# Editing a nanobody against a carrier domain

The target is a carrier domain-containing protein, and the sequence here may be just one domain of it.

Target sequence: MPVRLRIIAAIKQIADEQKVKLPPLTDELTLHETGFDSLAFAILVARLEDDLGVDPFTLSEDVTFPNTIGDFIRAYENVPA

Starting nanobody: QVQLVESGGGLVQAGDSLTLSCAASGRTSGIYAMGWFRQHPGKEREFVASILLRGGSTYYADSVKGRFTISRDDVKNMVYLQMNSLKPEDTAVYYCAASLLGFGYGDPYFYAYWGQGTQVTVSS

The site combines helical residues, including Leu31, His32, Phe41 and Ala42, with loop residues such as Asp55, Phe57, Glu61 and Phe65. The nanobody initially meets it mostly through its CDR3 loop. Numbering runs sequentially along each chain, without an antibody scheme.

All structures and outcomes here are computed predictions, judged at the interface, and none is measured. Each round compares one edit with the reference, the best design so far.

## 1. How does tryptophan fare at position 110?

Changing the nanobody's Phe110 to Trp is predicted to be neutral. In CDR3, the phenylalanine rests against the target's Leu31, His32 and Phe41. Tryptophan keeps these contacts and reaches target Ser38, as does binder Leu101. The larger ring fits without a clear advantage, so the starting design remains the reference.

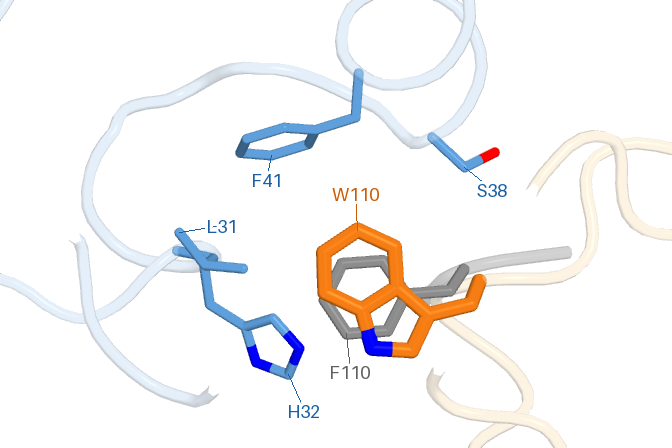
Phe110 to Trp, with the old side chain gray, the new one orange, and target Leu31, His32, Ser38 and Phe41 blue. Only one of the repeated predictions is pictured each time, with dashes for its possible hydrogen bonds; a bond that most other predictions lack is treated as absent in the text.

## 2. What does an acid do at position 111?

With Tyr111 to Asp in CDR3, the nanobody is predicted to bind much more weakly. Tyrosine only grazes the target's Ser38, and the variant cannot be placed reliably. So little contact does not explain so large a loss; perhaps the ring supports the loop. Tyr111 stays.

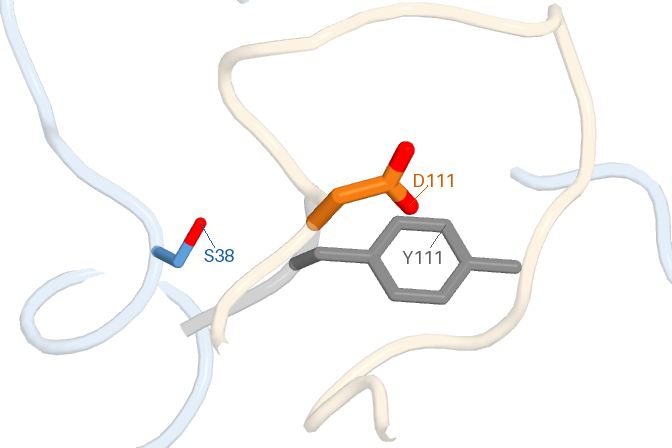
Tyr111 to Asp beside target Ser38.

## 3. What if Gly104 gains a ring?

Gly104 to Tyr is predicted to be strongly deleterious and is dropped. This CDR3 glycine just brushes the target's Phe65. Tyrosine could in principle stack there, but the variant has no dependable binding position. The loop may need glycine's small size or backbone freedom.

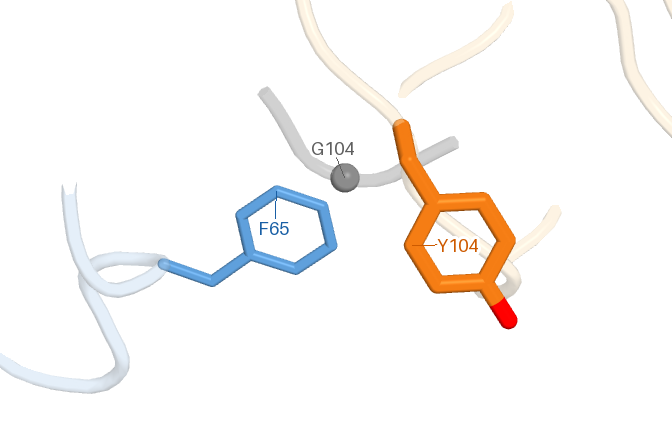
Gly104 to Tyr, overlaid on the earlier pose near target Phe65.

## 4. What does a hydroxyl do at position 103?

Changing Phe103 to Tyr is predicted to weaken binding sharply. This CDR3 ring nestles among the target's Leu31, Phe57, Phe65, Pro66 and Phe72, while the variant's placement is uncertain. Such a greasy pocket probably offers a hydroxyl neither room nor a hydrogen-bond partner. Phe103 remains.

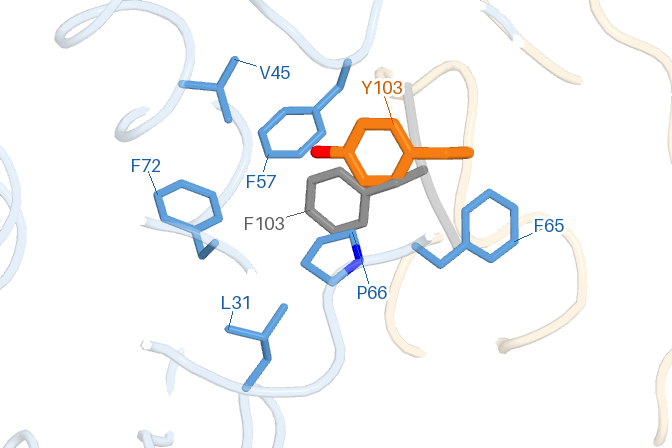
Phe103 to Tyr, overlaid on the earlier pose among target Leu31, Phe57, Phe65, Pro66 and Phe72.

## 5. How does histidine compare with Leu100?

Leu100 to His is predicted to be deleterious, so the reference stands. The CDR3 leucine leans on the target's Ala42, and no trustworthy arrangement emerges with histidine. A polar ring is plausibly a poorer partner for alanine's methyl group.

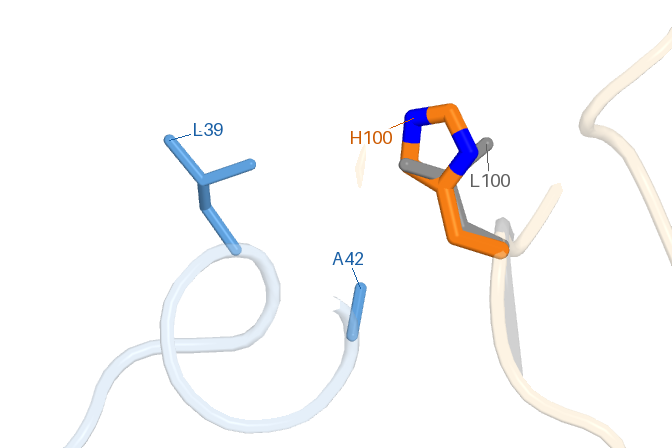
Leu100 to His near target Leu39 and Ala42.

## 6. What happens with proline at position 110?

The nanobody is predicted to bind far more weakly with Phe110 to Pro, which is discarded. Its position on the target becomes unclear. Proline probably cannot span the target's Leu31, His32 and Phe41 as the aromatic ring does, and it also restricts the backbone.

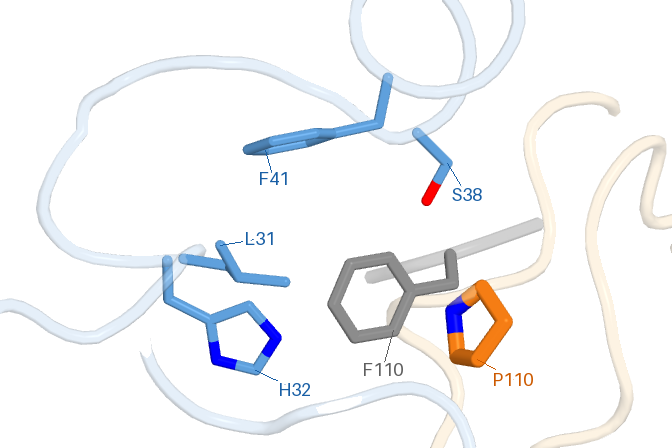
Phe110 to Pro facing target Leu31, His32, Ser38 and Phe41.

## 7. How does valine fare at position 104?

Gly104 to Val is predicted to be highly deleterious. Glycine's light touch on the target's Phe65 gives way to an unresolved complex. Valine is much smaller than tyrosine, so the shared loss suggests that even modest bulk crowds or reshapes the loop. Glycine is retained.

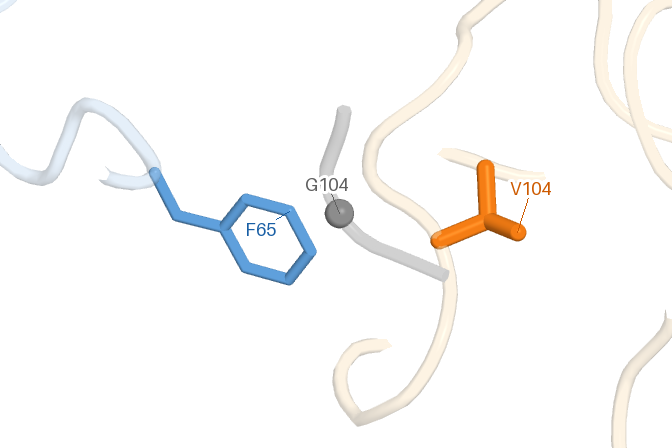
Gly104 to Val, overlaid on the earlier pose beside target Phe65.

## 8. What does an amide do at position 110?

Phe110 to Gln brings a large predicted loss of binding and is set aside. The model cannot settle on a placement. Glutamine has reach, but its flexible, polar side chain likely covers the target's Leu31 and Phe41 poorly.

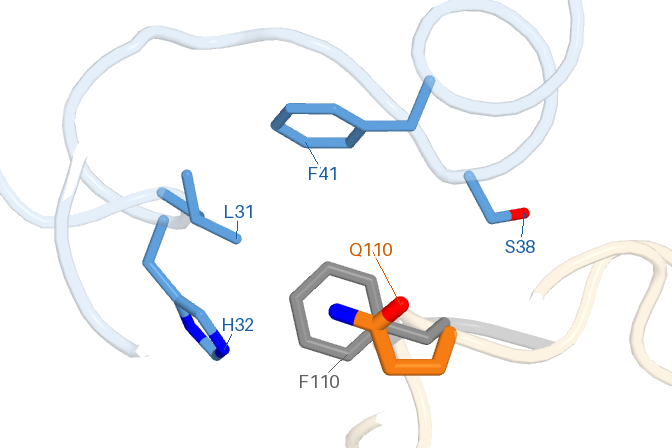
Phe110 to Gln, overlaid on the earlier pose by target Leu31, His32, Ser38 and Phe41.

## 9. How does histidine compare with Phe110?

Phe110 to His is predicted to be strongly deleterious, leaving the reference unchanged. Histidine is aromatic, yet yields no reliable contacts with the target's Leu31, His32 or Phe41. Of the replacements tried, only tryptophan is tolerated, which suggests that the ring must be both large and hydrophobic.

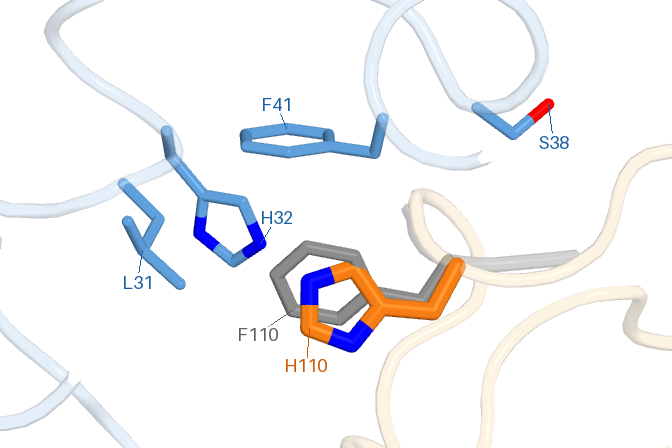
Phe110 to His alongside target Leu31, His32, Ser38 and Phe41.

## 10. What does a positive charge do at position 111?

With Tyr111 to Arg, the design is predicted to bind much more weakly and is not kept. Tyrosine's faint contact with target Ser38 is replaced by an uncertain interface. Since both charges fare badly, losing the ring seems a likelier cause than the sign of the charge.

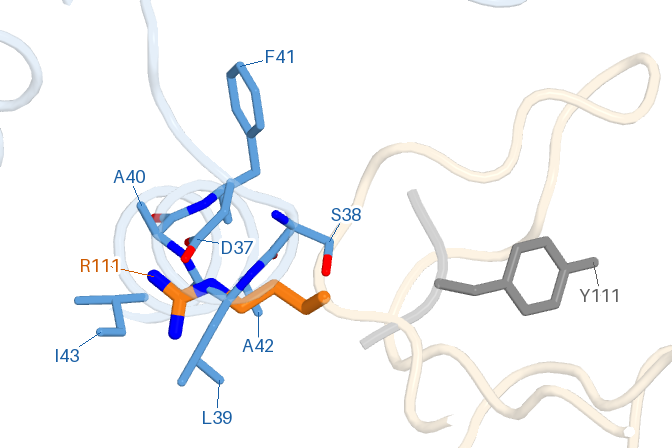
Tyr111 to Arg, overlaid on the earlier pose near target Asp37, Ser38, Leu39 and Phe41.

## 11. What if arginine replaces Tyr109?

Tyr109 to Arg is predicted to be severely deleterious. This CDR3 tyrosine lies against the target's His32 and hydrogen-bonds to the backbone of target Phe36. Arginine can donate hydrogen bonds too, but this variant finds no convincing fit. A rigid ring may be needed to make both contacts at once, and Tyr109 stays.

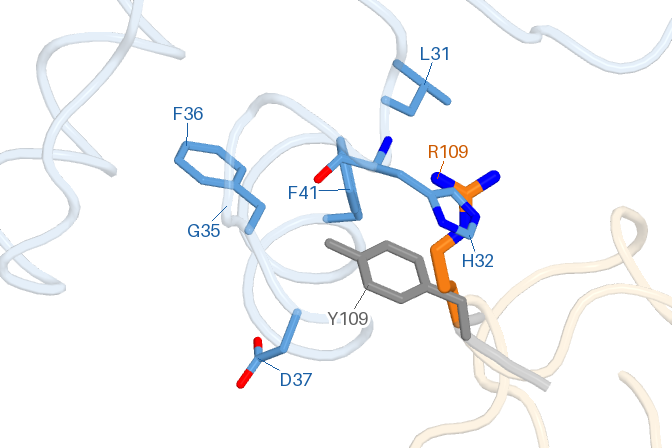
Tyr109 to Arg, overlaid on the earlier pose around target His32, Gly35, Phe36 and Asp37.

## 12. What happens with alanine at position 111?

Tyr111 to Ala is predicted to be deleterious, though less so than the charged replacements, and is dropped. Again the placement is doubtful. Alanine adds no charge, so the loss supports the idea that tyrosine does structural work beyond skimming the target's Ser38.

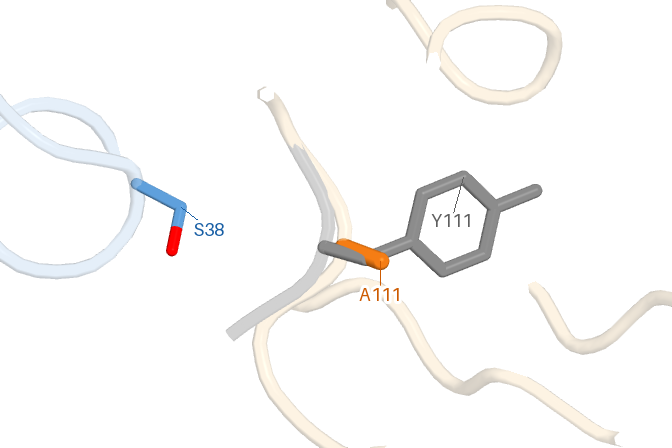
Tyr111 to Ala next to target Ser38.

## 13. What does arginine do at position 52?

With Leu52 to Arg in CDR2, the nanobody is predicted to bind more tightly. Leucine has no consistent contact with the target, whereas arginine hydrogen-bonds to the backbone of target Phe57. Binder Leu101 also picks up target Ser38. Arginine's length and hydrogen-bond donors appear to suit this target loop, and the variant becomes the reference.

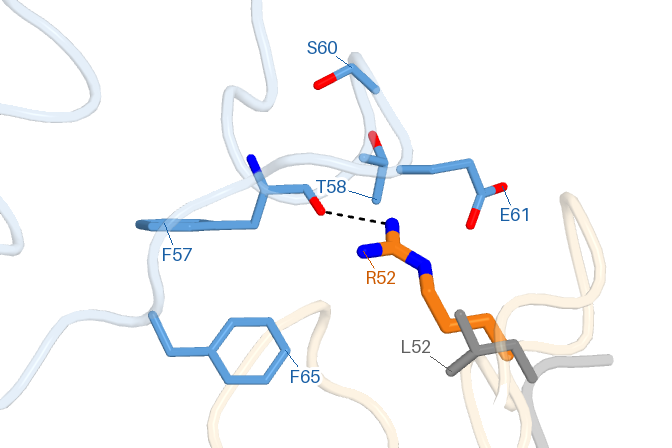
Leu52 to Arg near target Phe57, Thr58, Ser60, Glu61 and Phe65.

## 14. How does leucine compare with Phe103?

Phe103 to Leu is predicted to be strongly deleterious against the new reference, and is not carried forward. Leucine is hydrophobic, but cannot be located with confidence in the pocket lined by target Phe57, Phe65 and Phe72. Together with the tyrosine result, this suggests that the pocket selects for a flat, wholly nonpolar ring.

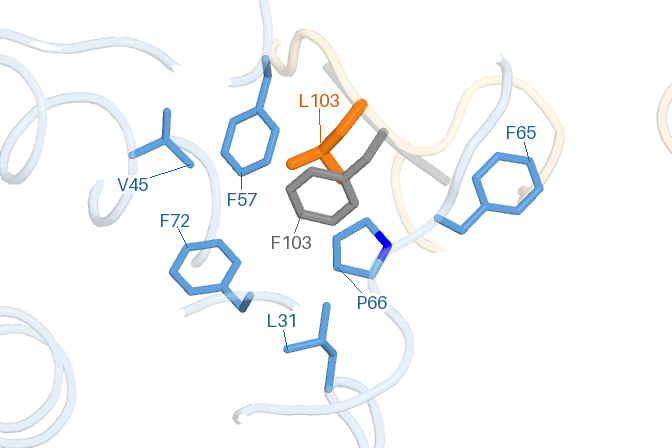
Phe103 to Leu among target Leu31, Val45, Phe57, Phe65, Pro66 and Phe72.

## 15. What if Tyr105 loses its side chain?

Tyr105 to Gly in CDR3 is predicted to be beneficial. Tyrosine sits against the target's Phe65, which glycine hardly reaches, so local contact does not explain the gain. Elsewhere, the backbone of binder Gly55 gains a hydrogen bond to target Glu61. Removing the ring may let CDR2 settle closer. The edit joins Arg52 in the reference.

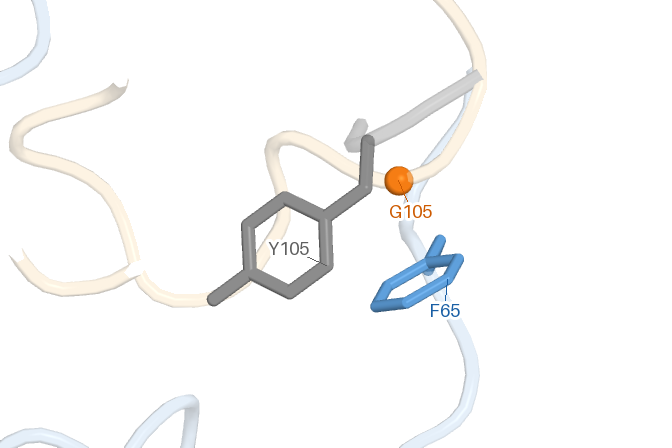
Tyr105 to Gly beside target Phe65.

## 16. What does lysine do at position 32?

With Tyr32 to Lys in CDR1, the design is predicted to bind more tightly, and the edit is kept. In the reference, tyrosine contacts the target's Thr58 and hydrogen-bonds to its Glu61. Lysine instead forms a salt bridge with target Asp55, and binder Leu101 gains target Val45.

There are costs: binder Arg52 loses its packing and salt bridge with target Glu61, and binder Gly55 loses its hydrogen bond to the same residue. The new charge pair and hydrophobic contact apparently outweigh them.

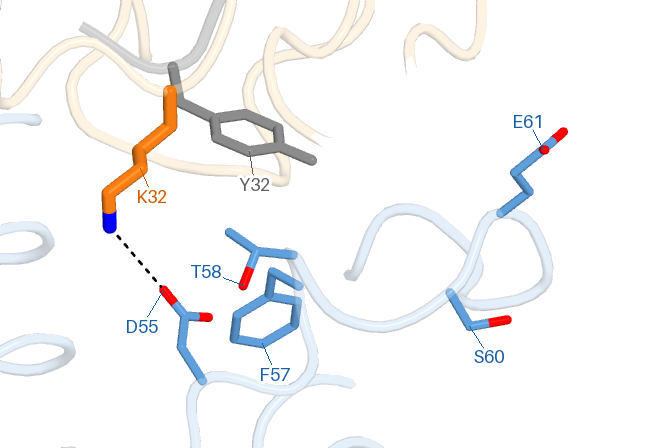
Tyr32 to Lys near target Asp55, Phe57, Thr58, Ser60 and Glu61.

## What does this target want from a binder?

The best design combines Leu52 to Arg, Tyr105 to Gly and Tyr32 to Lys. It is predicted to bind much more tightly than the start, with moderate confidence in the modelled interface.

Final nanobody: QVQLVESGGGLVQAGDSLTLSCAASGRTSGIKAMGWFRQHPGKEREFVASIRLRGGSTYYADSVKGRFTISRDDVKNMVYLQMNSLKPEDTAVYYCAASLLGFGGGDPYFYAYWGQGTQVTVSS

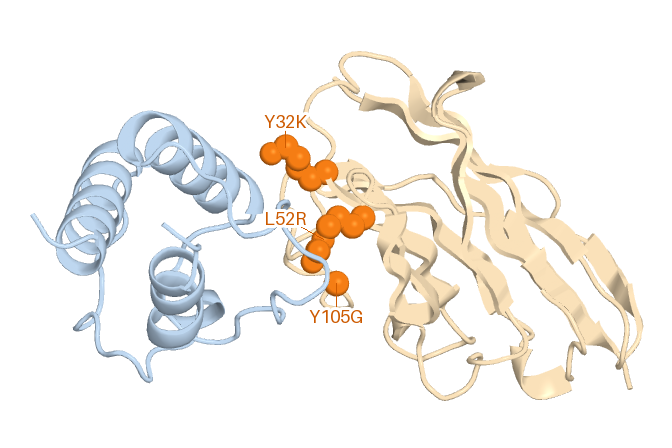
The final complex, with the target pale blue, the binder pale orange, and side chains that differ from the start as orange spheres.

The predictions favor a hydrophobic CDR3 core. Binder Phe103 fills the pocket formed in the final model by target Leu31, Phe41, Phe57, Pro66 and Phe72. Position 110 wants Phe or Trp against target Leu31 and Phe41, while binder Leu100 and Leu101 cover the helix around target Ala42. Binder Tyr109 and Asp107 engage target His32, although edits to Asp107 and Leu101 are untested.

Around that core, the predictions favor long, positive side chains: binder Lys32 for target Asp55, and binder Arg52 for the backbone of target Phe57 and Ser60. They also favor glycine at binder positions 104 and 105, and tyrosine at 111.

The edits they weigh against are polar or smaller replacements at binder positions 103 and 110, histidine at 100, arginine at 109, added bulk at 104, and stripping the ring from 111, however little of the target it touches.